The starting design was a 118-residue nanobody directed at the TrmE-type G domain of the tRNA modification GTPase MnmE from Leptospira biflexa serovar Patoc.

Target sequence: QSTVVLYGEPNTGKSSLMNLLIGKDRSIISDVPGTTRDYIAEELSLDGIPIRLVDTAGIRDTTDNIEQMGIERSKREADSANVKLFLIDTSLPFEKQSFLLKHKDRLFGSLIVANKIDSKHPSWHTESIHDIQEEFQLTISEISCKTKQGIPELLELLKSKLT

Starting nanobody: EVQLVESGGGVVQPGGSLRLSCAASGFTDISGAPYWYRQAAGIERELIATILRRGNTLYVDSVKGRFTISRDNSENTMYLQMNSLRAEDTGLYYCARPSEGNPRNLYWGQGTLVTVSS

Computed backbone of the complex, before any changes:
């Protein structure tokens, strides 16, 4: 079973993308270690490929040892994922994508999902994304969860990275 | 021999400014993005700013609006203009650049110390 991890700031369309990937094809719901509402995983089939789709919310510091152990397990699962997706919101200016710096070491070979291309910010340029693509040797998929533009291409790309 | 040499660190009062420089030498191709990192005592180095090949800049939230990264390609030098400095900006500041053969590997400078005294 392959794991796909989805990173993204709130309101980038992360839940919408999760729902599009899950669709009506979800076969089971499994428990995910970590126990917080900030960590969601679903099991589904992508063209016969069984995958575990993991949504990583922001990780918060805690003094509760049980909660801390769950957070560390969530970090380990995300770091070992077969595919890492970084969801960005193109309706915001490029400089608002600063969360990518927190994940610099994870960006190499990952997939950036540039969402909301139906409402791109005026200061957003495709060349800005290409700068990141070249720097980290990653792939970019441009989509709109709202209009479904780019979703079939994203699904094919995911399938190719999982085989 | 590849070298990165930082300079410009020092002691400054809160609200003050410093300009850091990072001179690069020995590179055949410096097309990869340079980075500024900082390290406070007892903490892992933190990437704080980069300027990408086409001039796009990214900053972590804690320095955005106060720090400006820039470069001068004719001298293979990059800069970090630090304004409105705060006590939490105290630390050792490093420049880094990706190696030509493997961009995951970084060359590092020795660091320059910035102390913001309150």
């Amino acid at each position: 079973q392959s794991t796909v991890v989805l990173y993204g700031e709130p309101n980038t369309g992360k839940s919408s993308l999760m729902n599009l990937l899950i669709g009506k094809d979800r076969s089971i719901i499994s428990d995910v270690p970590g126990t917080t509402r900030d960590y969601i995983a679903e099991e589904l089939s992508l063209d016969g490929i069984p995958i575990r789709l993991v949504d990583t919310a922001g990780i918060r510091d805690t003094t509760d040892n049980i909660e801390q152990m769950g957070i560390e397990r969530s970090k380990r699962e995300a770091d070992s994922a077969n595919v890492k997706l970084f969801l960005i919101d193109t309706s915001l200016p490029f400089e608002k994508q600063s969360f990518l710096l927190k994940h610099k070491d994870r960006l190499f070979g990952s997939l950036i999902v540039a969402n909301k291309i139906d409402s791109k910010h005026p200061s957003w340029h495709t060349e800005s994304i290409h700068d990141i693509q070249e720097e980290f040797q990653l792939t970019i998929s441009e989509i709109s969860c709202k209009t479904k533009q780019g979703i079939p291409e994203l699904l094919e790309l995911l399938k190719s990275k999982l085989t | 021999e590849v070298q990165l040499v930082e300079s410009g660190g020092g002691v400054v009062q809160p609200g003050g400014s410093l300009r850091l420089s990072c001179a690069a030498s020995g590179f055949t191709d410096i097309s990869g993005a340079p980075y500024w990192y900082r390290q406070a005592a007892g903490i892992e180095r933190e990437l704080i700013a980069t300027i990408l090949r086409r001039g796009n800049t990214l900053y972590v939230d804690s320095v955005k609006g106060r720090f400006t990264i820039s470069r001068d390609n004719s001298e293979n030098t990059m800069y970090l203009q630090m304004n409105s400095l705060r006590a939490e900006d105290t630390g050792l500041y490093y420049c880094a650049r990706p190696s030509e053969g493997n961009p995951r590997n970084l060359y590092w400078g020795q660091g320059t110390l910035v102390t913001v005294s309150s």

All structures and binding outcomes here were computed, not measured. Numbering runs sequentially along each chain, following no antibody scheme.

The nanobody sat on a largely helical surface. In CDR2, Arg53 and Arg54 met an acidic stretch around target Asp131 and Glu134, while Leu58 lay against target Phe94 and Leu101. CDR1 reached target Glu135, CDR3 rested on target Phe108, and framework residues widened the footprint.

The first mutant combined Asn56Asp and Pro103Tyr. Asn56 had hydrogen-bonded to target Ser128 and Asp131, and Pro103 had touched target Phe108. Computationally, the pair bound less favorably than the starting design. Tyr103 added contacts with target Phe136 and Gln137, but Asp56 put a negative charge beside target Asp131. Repulsion was plausible, though neither edit was tested alone.

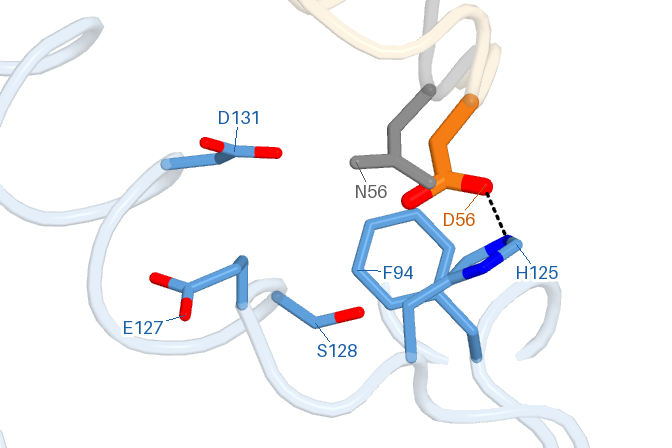
Asn56Asp near target Phe94, Ser128 and Asp131, with the old side chain gray, the new one orange and target residues blue. Here and below, any dashes link polar atoms that lie close in one sampled model; a bond that most other predictions lack is treated as absent in the text.

Arg54Lys replaced an arginine that touched target Glu127 and formed salt bridges with Asp131 and Glu134. The short version was likely worse binding. Lysine kept a backbone hydrogen bond to target Asp131 but neither bridge, suggesting that arginine's reach and forked tip mattered beyond its charge.

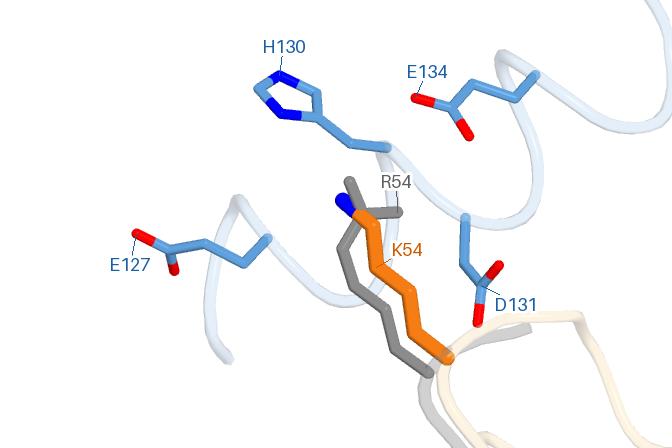
Arg54Lys near target Glu127, Asp131 and Glu134.

Leu58Ser shortened the side chain nestled among target Phe94, Gln97 and Leu101. Introduced into the binder, it severely compromised predicted affinity. No reliable pose emerged, perhaps because a small polar residue could not cover this largely nonpolar patch.

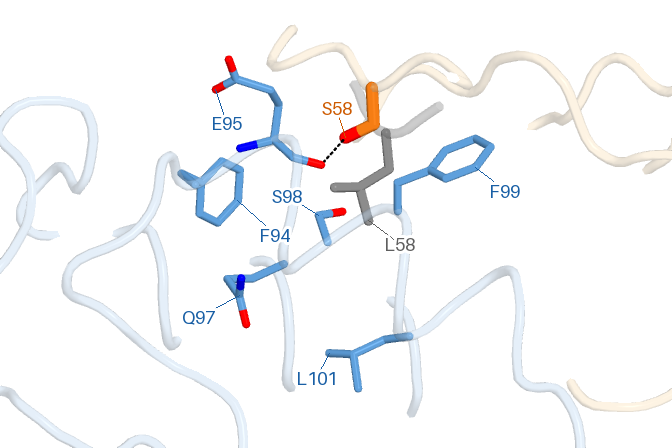
Leu58Ser beside target Phe94, Gln97 and Leu101.

Leu106Tyr changed a CDR3 residue that only grazed target Lys104. This variant was predicted to lose affinity. Tyrosine hydrogen-bonded to that lysine, but binder Ala33 and Val60 lost packing elsewhere, which may have outweighed the new bond.

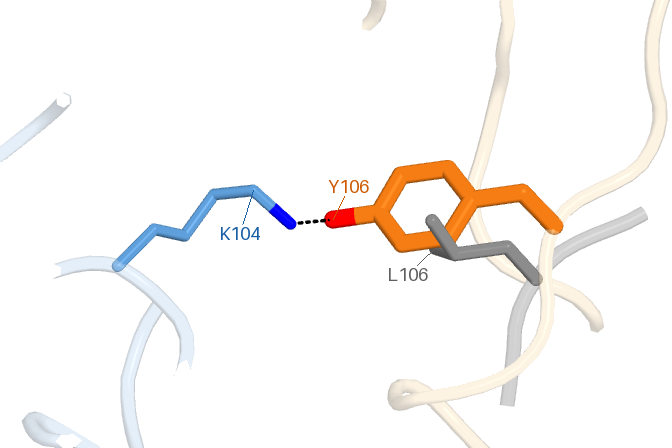
Leu106Tyr beside target Lys104.

Leu58Tyr put an aromatic ring where leucine had met target Phe94, Gln97 and Leu101. The edit sharply reduced modelled affinity. The complex could not be placed with confidence, and the ring may have been too bulky for the site.

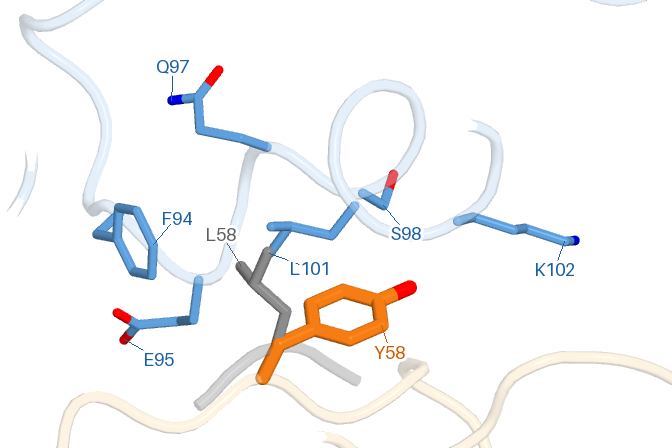
Leu58Tyr among target Phe94, Gln97 and Leu101.

Leu52Asn and Arg54Tyr came together. Leu52 had lain against target Asp131 and Glu135, and Arg54 had bridged to target Asp131 and Glu134. Computationally, this mutant bound far less favorably than the current lead. It gave no dependable pose. Removing both a nonpolar contact and a charge could explain that, but their shares were unknown.

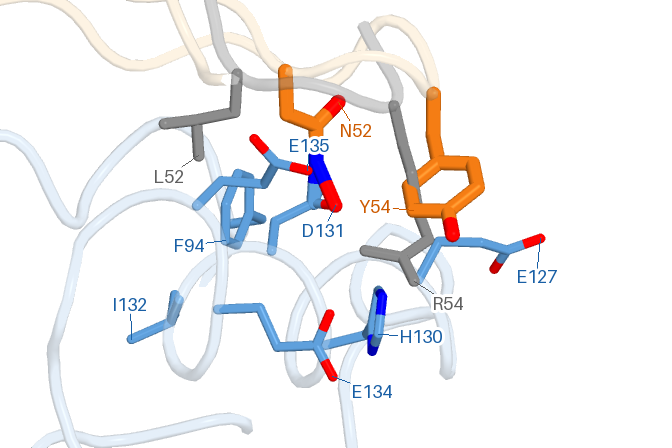
Leu52Asn and Arg54Tyr near target Asp131, Glu134 and Glu135.

Arg104Glu reversed the charge of a CDR3 residue resting on target Phe108. In short, binding was predicted to be much worse. Glutamate kept that contact, but binder Tyr35 and Arg54 lost hydrogen bonds, so the cost may have come from a wider shift in the interface.

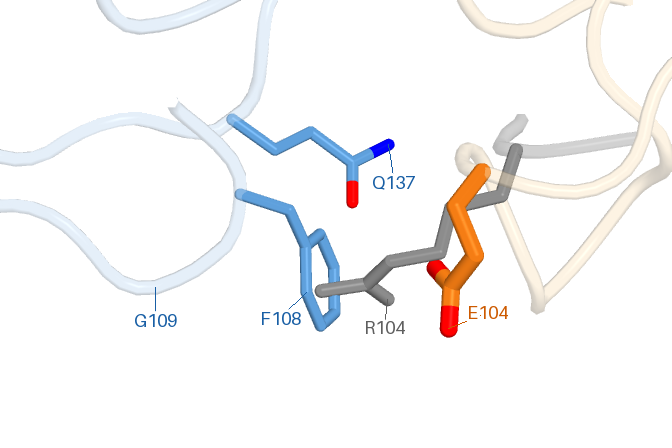
Arg104Glu near target Phe108, Gly109 and Gln137.

Pro103Ile altered the neighboring residue, also on target Phe108. It gave a lower predicted affinity. Isoleucine contacted target Lys104 and Phe136 instead, while binder Asn56 lost its hold on target Ser128, possibly a poor exchange.

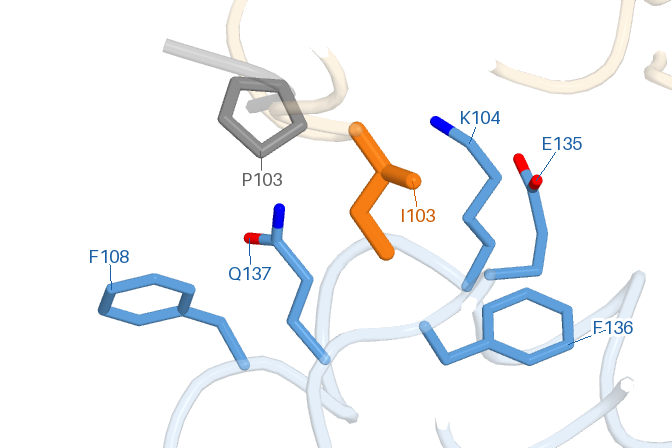
Pro103Ile among target Lys104, Phe108 and Phe136.

The next mutant paired Asn56Ser with Pro103Lys, at positions facing target Phe94, Ser128 and Asp131, and target Phe108, respectively. It gained predicted affinity and became the current lead. Ser56 still touched target Phe94 and hydrogen-bonded to Ser128, while Lys103 added a salt bridge to target Glu135. Either edit could have been responsible.

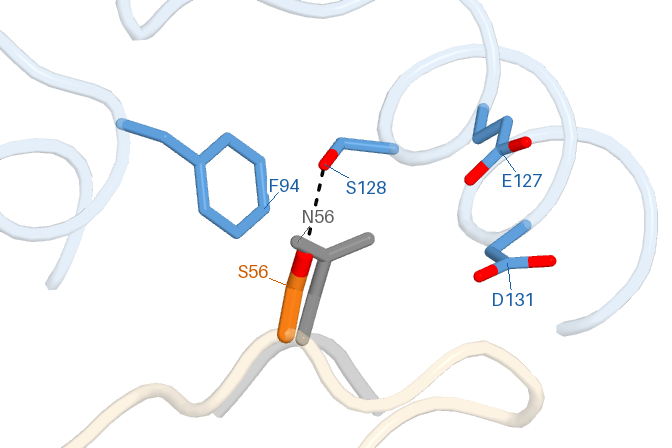
Asn56Ser near target Phe94, Ser128 and Asp131.

Arg104Glu was then tried on this new lead, where the arginine still touched target Phe108. The edit spared predicted affinity and was not kept. Glutamate held the same contact, although binder Lys103 lost its salt bridge. The earlier penalty apparently depended on the surrounding sequence.

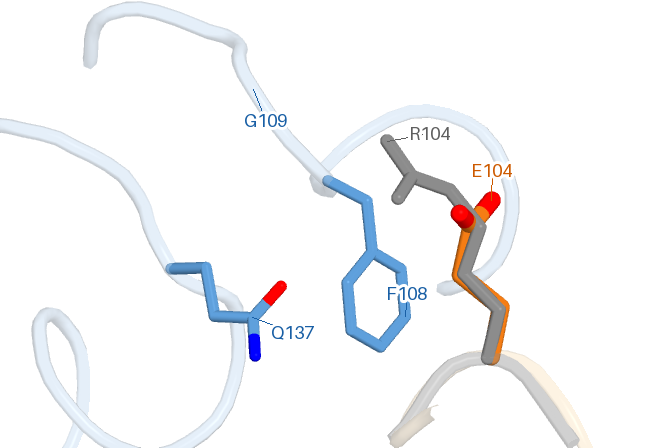
Arg104Glu beside target Phe108 and Gln137.

Lys103Pro restored proline in place of the lysine that touched target Phe108 and bridged to Glu135. Computationally, it bound comparably to the current lead. Proline met target Phe108 and Gln137. The bridge thus looked dispensable, pointing to Ser56 as the likelier source of the earlier gain, though the lead retained Lys103.

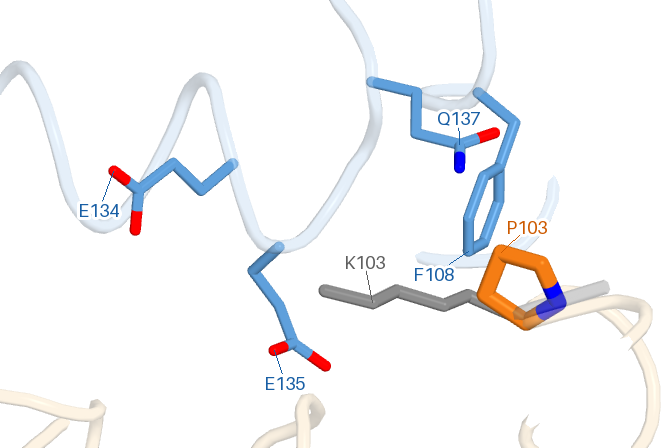
Lys103Pro near target Phe108, Glu135 and Gln137.

Leu52Phe enlarged a residue that now contacted target Phe94 and Asp131. The short version was likely better binding, and the edit was carried forward. The ring lay against target Asp131, Glu135 and Phe136. It probably covered more of the helix face, and it gained an aromatic partner there.

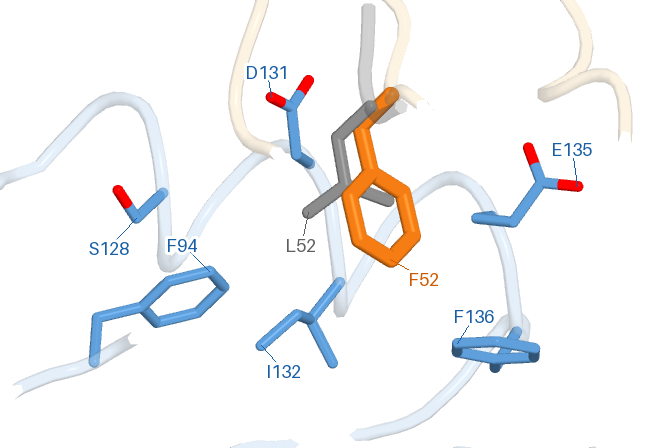
Leu52Phe among target Asp131, Ile132, Glu135 and Phe136.

Lys103Glu reversed the charge that paired with target Glu135 beside Phe108. Introduced into the current lead, it slightly lowered computed affinity. Glutamate traded those contacts for a hydrogen bond to target Gln137. Since proline had been tolerated, leaving target Phe108 or adding an acid near an acidic surface seemed likelier causes than the missing bridge.

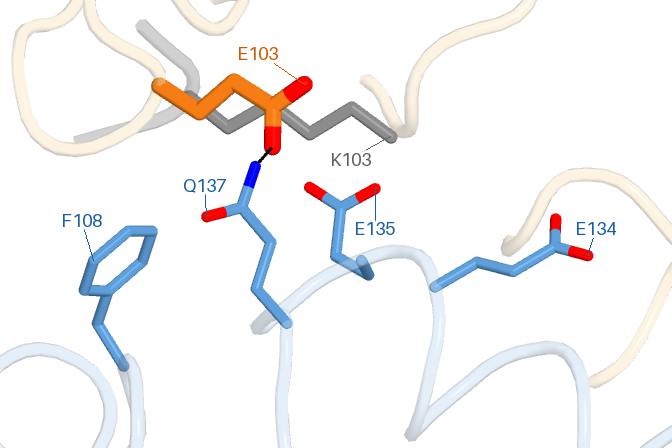
Lys103Glu near target Phe108, Glu135 and Gln137.

Gly32Tyr added bulk at a CDR1 position that scarcely reached target Glu135. The variant kept about the same predicted affinity and was set aside. Tyrosine remained just as peripheral, apparently finding nothing to grip.

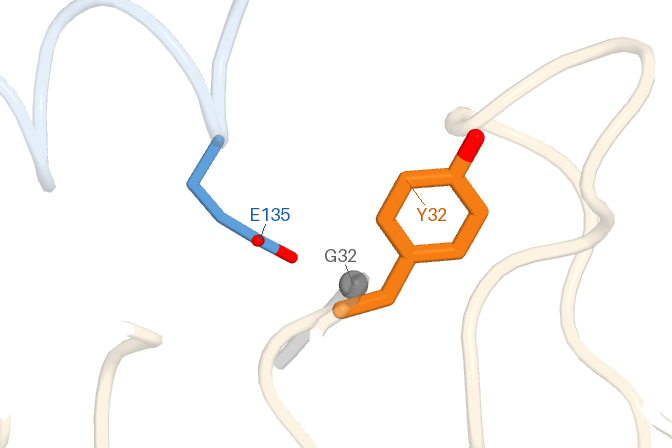
Gly32Tyr beside target Glu135.

Leu58Ile moved the branch point of a side chain then touching target Phe94, Glu95, Gln97, Leu100 and Leu101. The edit boosted predicted affinity and joined the current lead. Isoleucine retained target Phe94, Gln97 and Leu101, and binder Tyr59 gained a backbone-to-backbone hydrogen bond with target Glu95. Isoleucine favors extended strands and may have settled this segment while preserving a fit that serine and tyrosine could not offer.

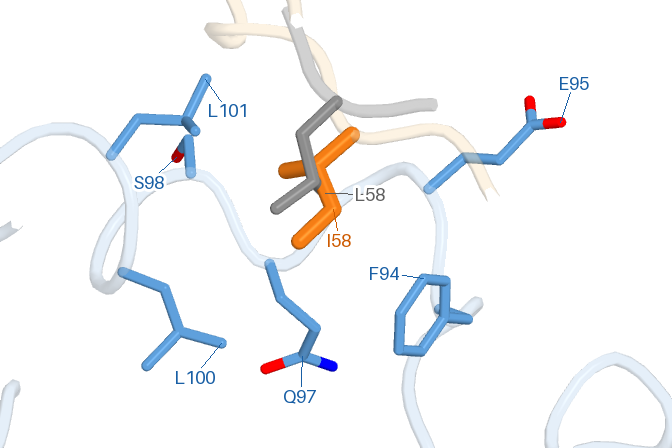
Leu58Ile among target Phe94, Glu95, Gln97 and Leu101.

Ala33Asn changed a residue that touched target Glu135 and hydrogen-bonded to it through the backbone. In the model, it bound much like the current lead, which kept alanine. Asparagine made the same contacts, as might be expected for a bond that needs no side chain.

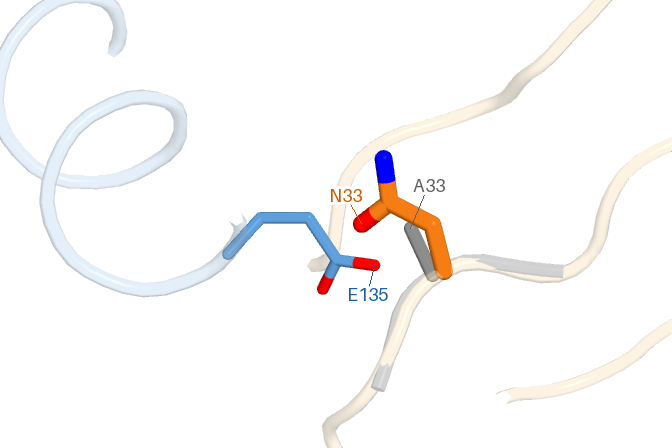
Ala33Asn beside target Glu135.

Arg53Lys replaced an arginine salt-bridged to target Glu134. In brief, little change in binding was predicted, and arginine stayed. Lysine only brushed target Asp131 and Glu134, suggesting that this bridge mattered less than those of binder Arg54.

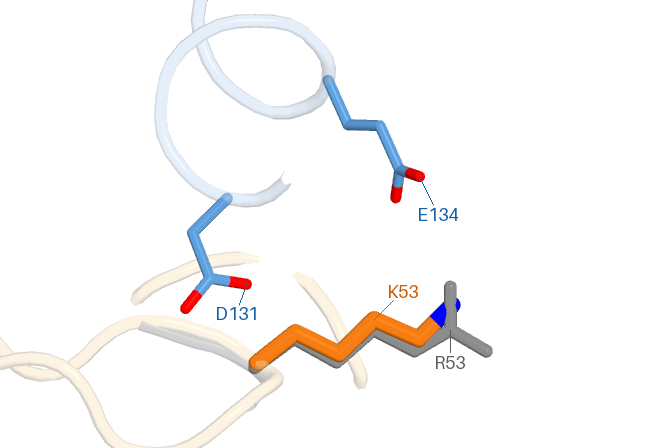
Arg53Lys near target Asp131 and Glu134.

Ser56Asn was combined with Tyr59His. Ser56 had hydrogen-bonded to target Ser128 and Asp131, and Tyr59 to the backbone of target Glu95. Together the edits left predicted affinity about the same, and neither was adopted. The bonds to target Ser128 and Glu95 disappeared, but binder Lys64, Lys103 and Arg104 gained bonds to the target backbone, perhaps compensating.

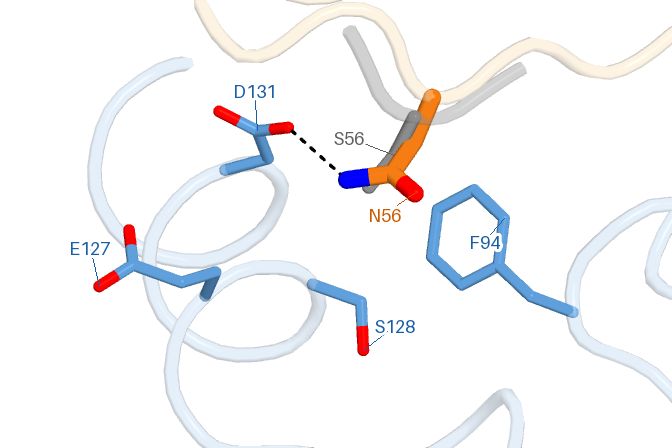
Ser56Asn near target Phe94, Ser128 and Asp131.

The best design overall carried Leu52Phe, Asn56Ser, Leu58Ile and Pro103Lys. It was predicted to bind far better than the starting nanobody, with a confidently modelled interface.

Final nanobody: EVQLVESGGGVVQPGGSLRLSCAASGFTDISGAPYWYRQAAGIERELIATIFRRGSTIYVDSVKGRFTISRDNSENTMYLQMNSLRAEDTGLYYCARPSEGNKRNLYWGQGTLVTVSS

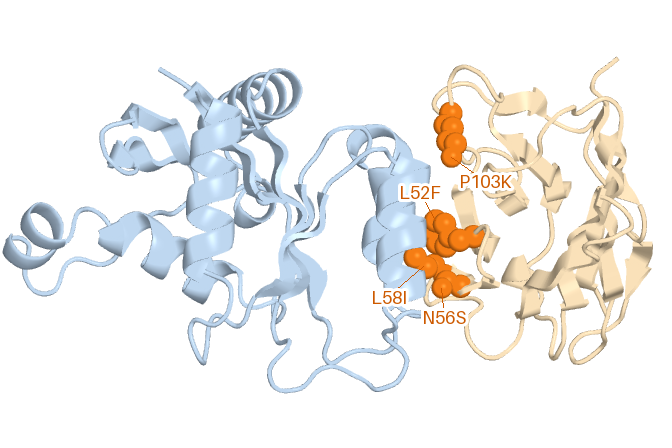
The final complex, with the target pale blue, the binder pale orange and side chains that differ from the start as orange spheres.

For this target, the predictions favored a binder anchored through CDR2. They preferred phenylalanine at 52 against the helix bearing target Phe136, arginine at 54 to bridge target Asp131 and Glu134, and a branched aliphatic residue at 58, ideally isoleucine, against target Phe94 and Leu101. Position 56 suited a small, neutral hydrogen-bonding residue, with serine's edge over asparagine possibly depending on context. Position 103 accepted lysine or proline, both of which stayed on target Phe108, and positions 32, 33 and 53 tolerated the edits tried.

The predictions argued against serine or tyrosine at 58, even a conservative lysine at 54, isoleucine at 103 and tyrosine at 106. New acidic residues were also best avoided near this acidic surface: no mutant carrying one at 56, 103 or 104 improved predicted binding, and the cost ranged from negligible to large.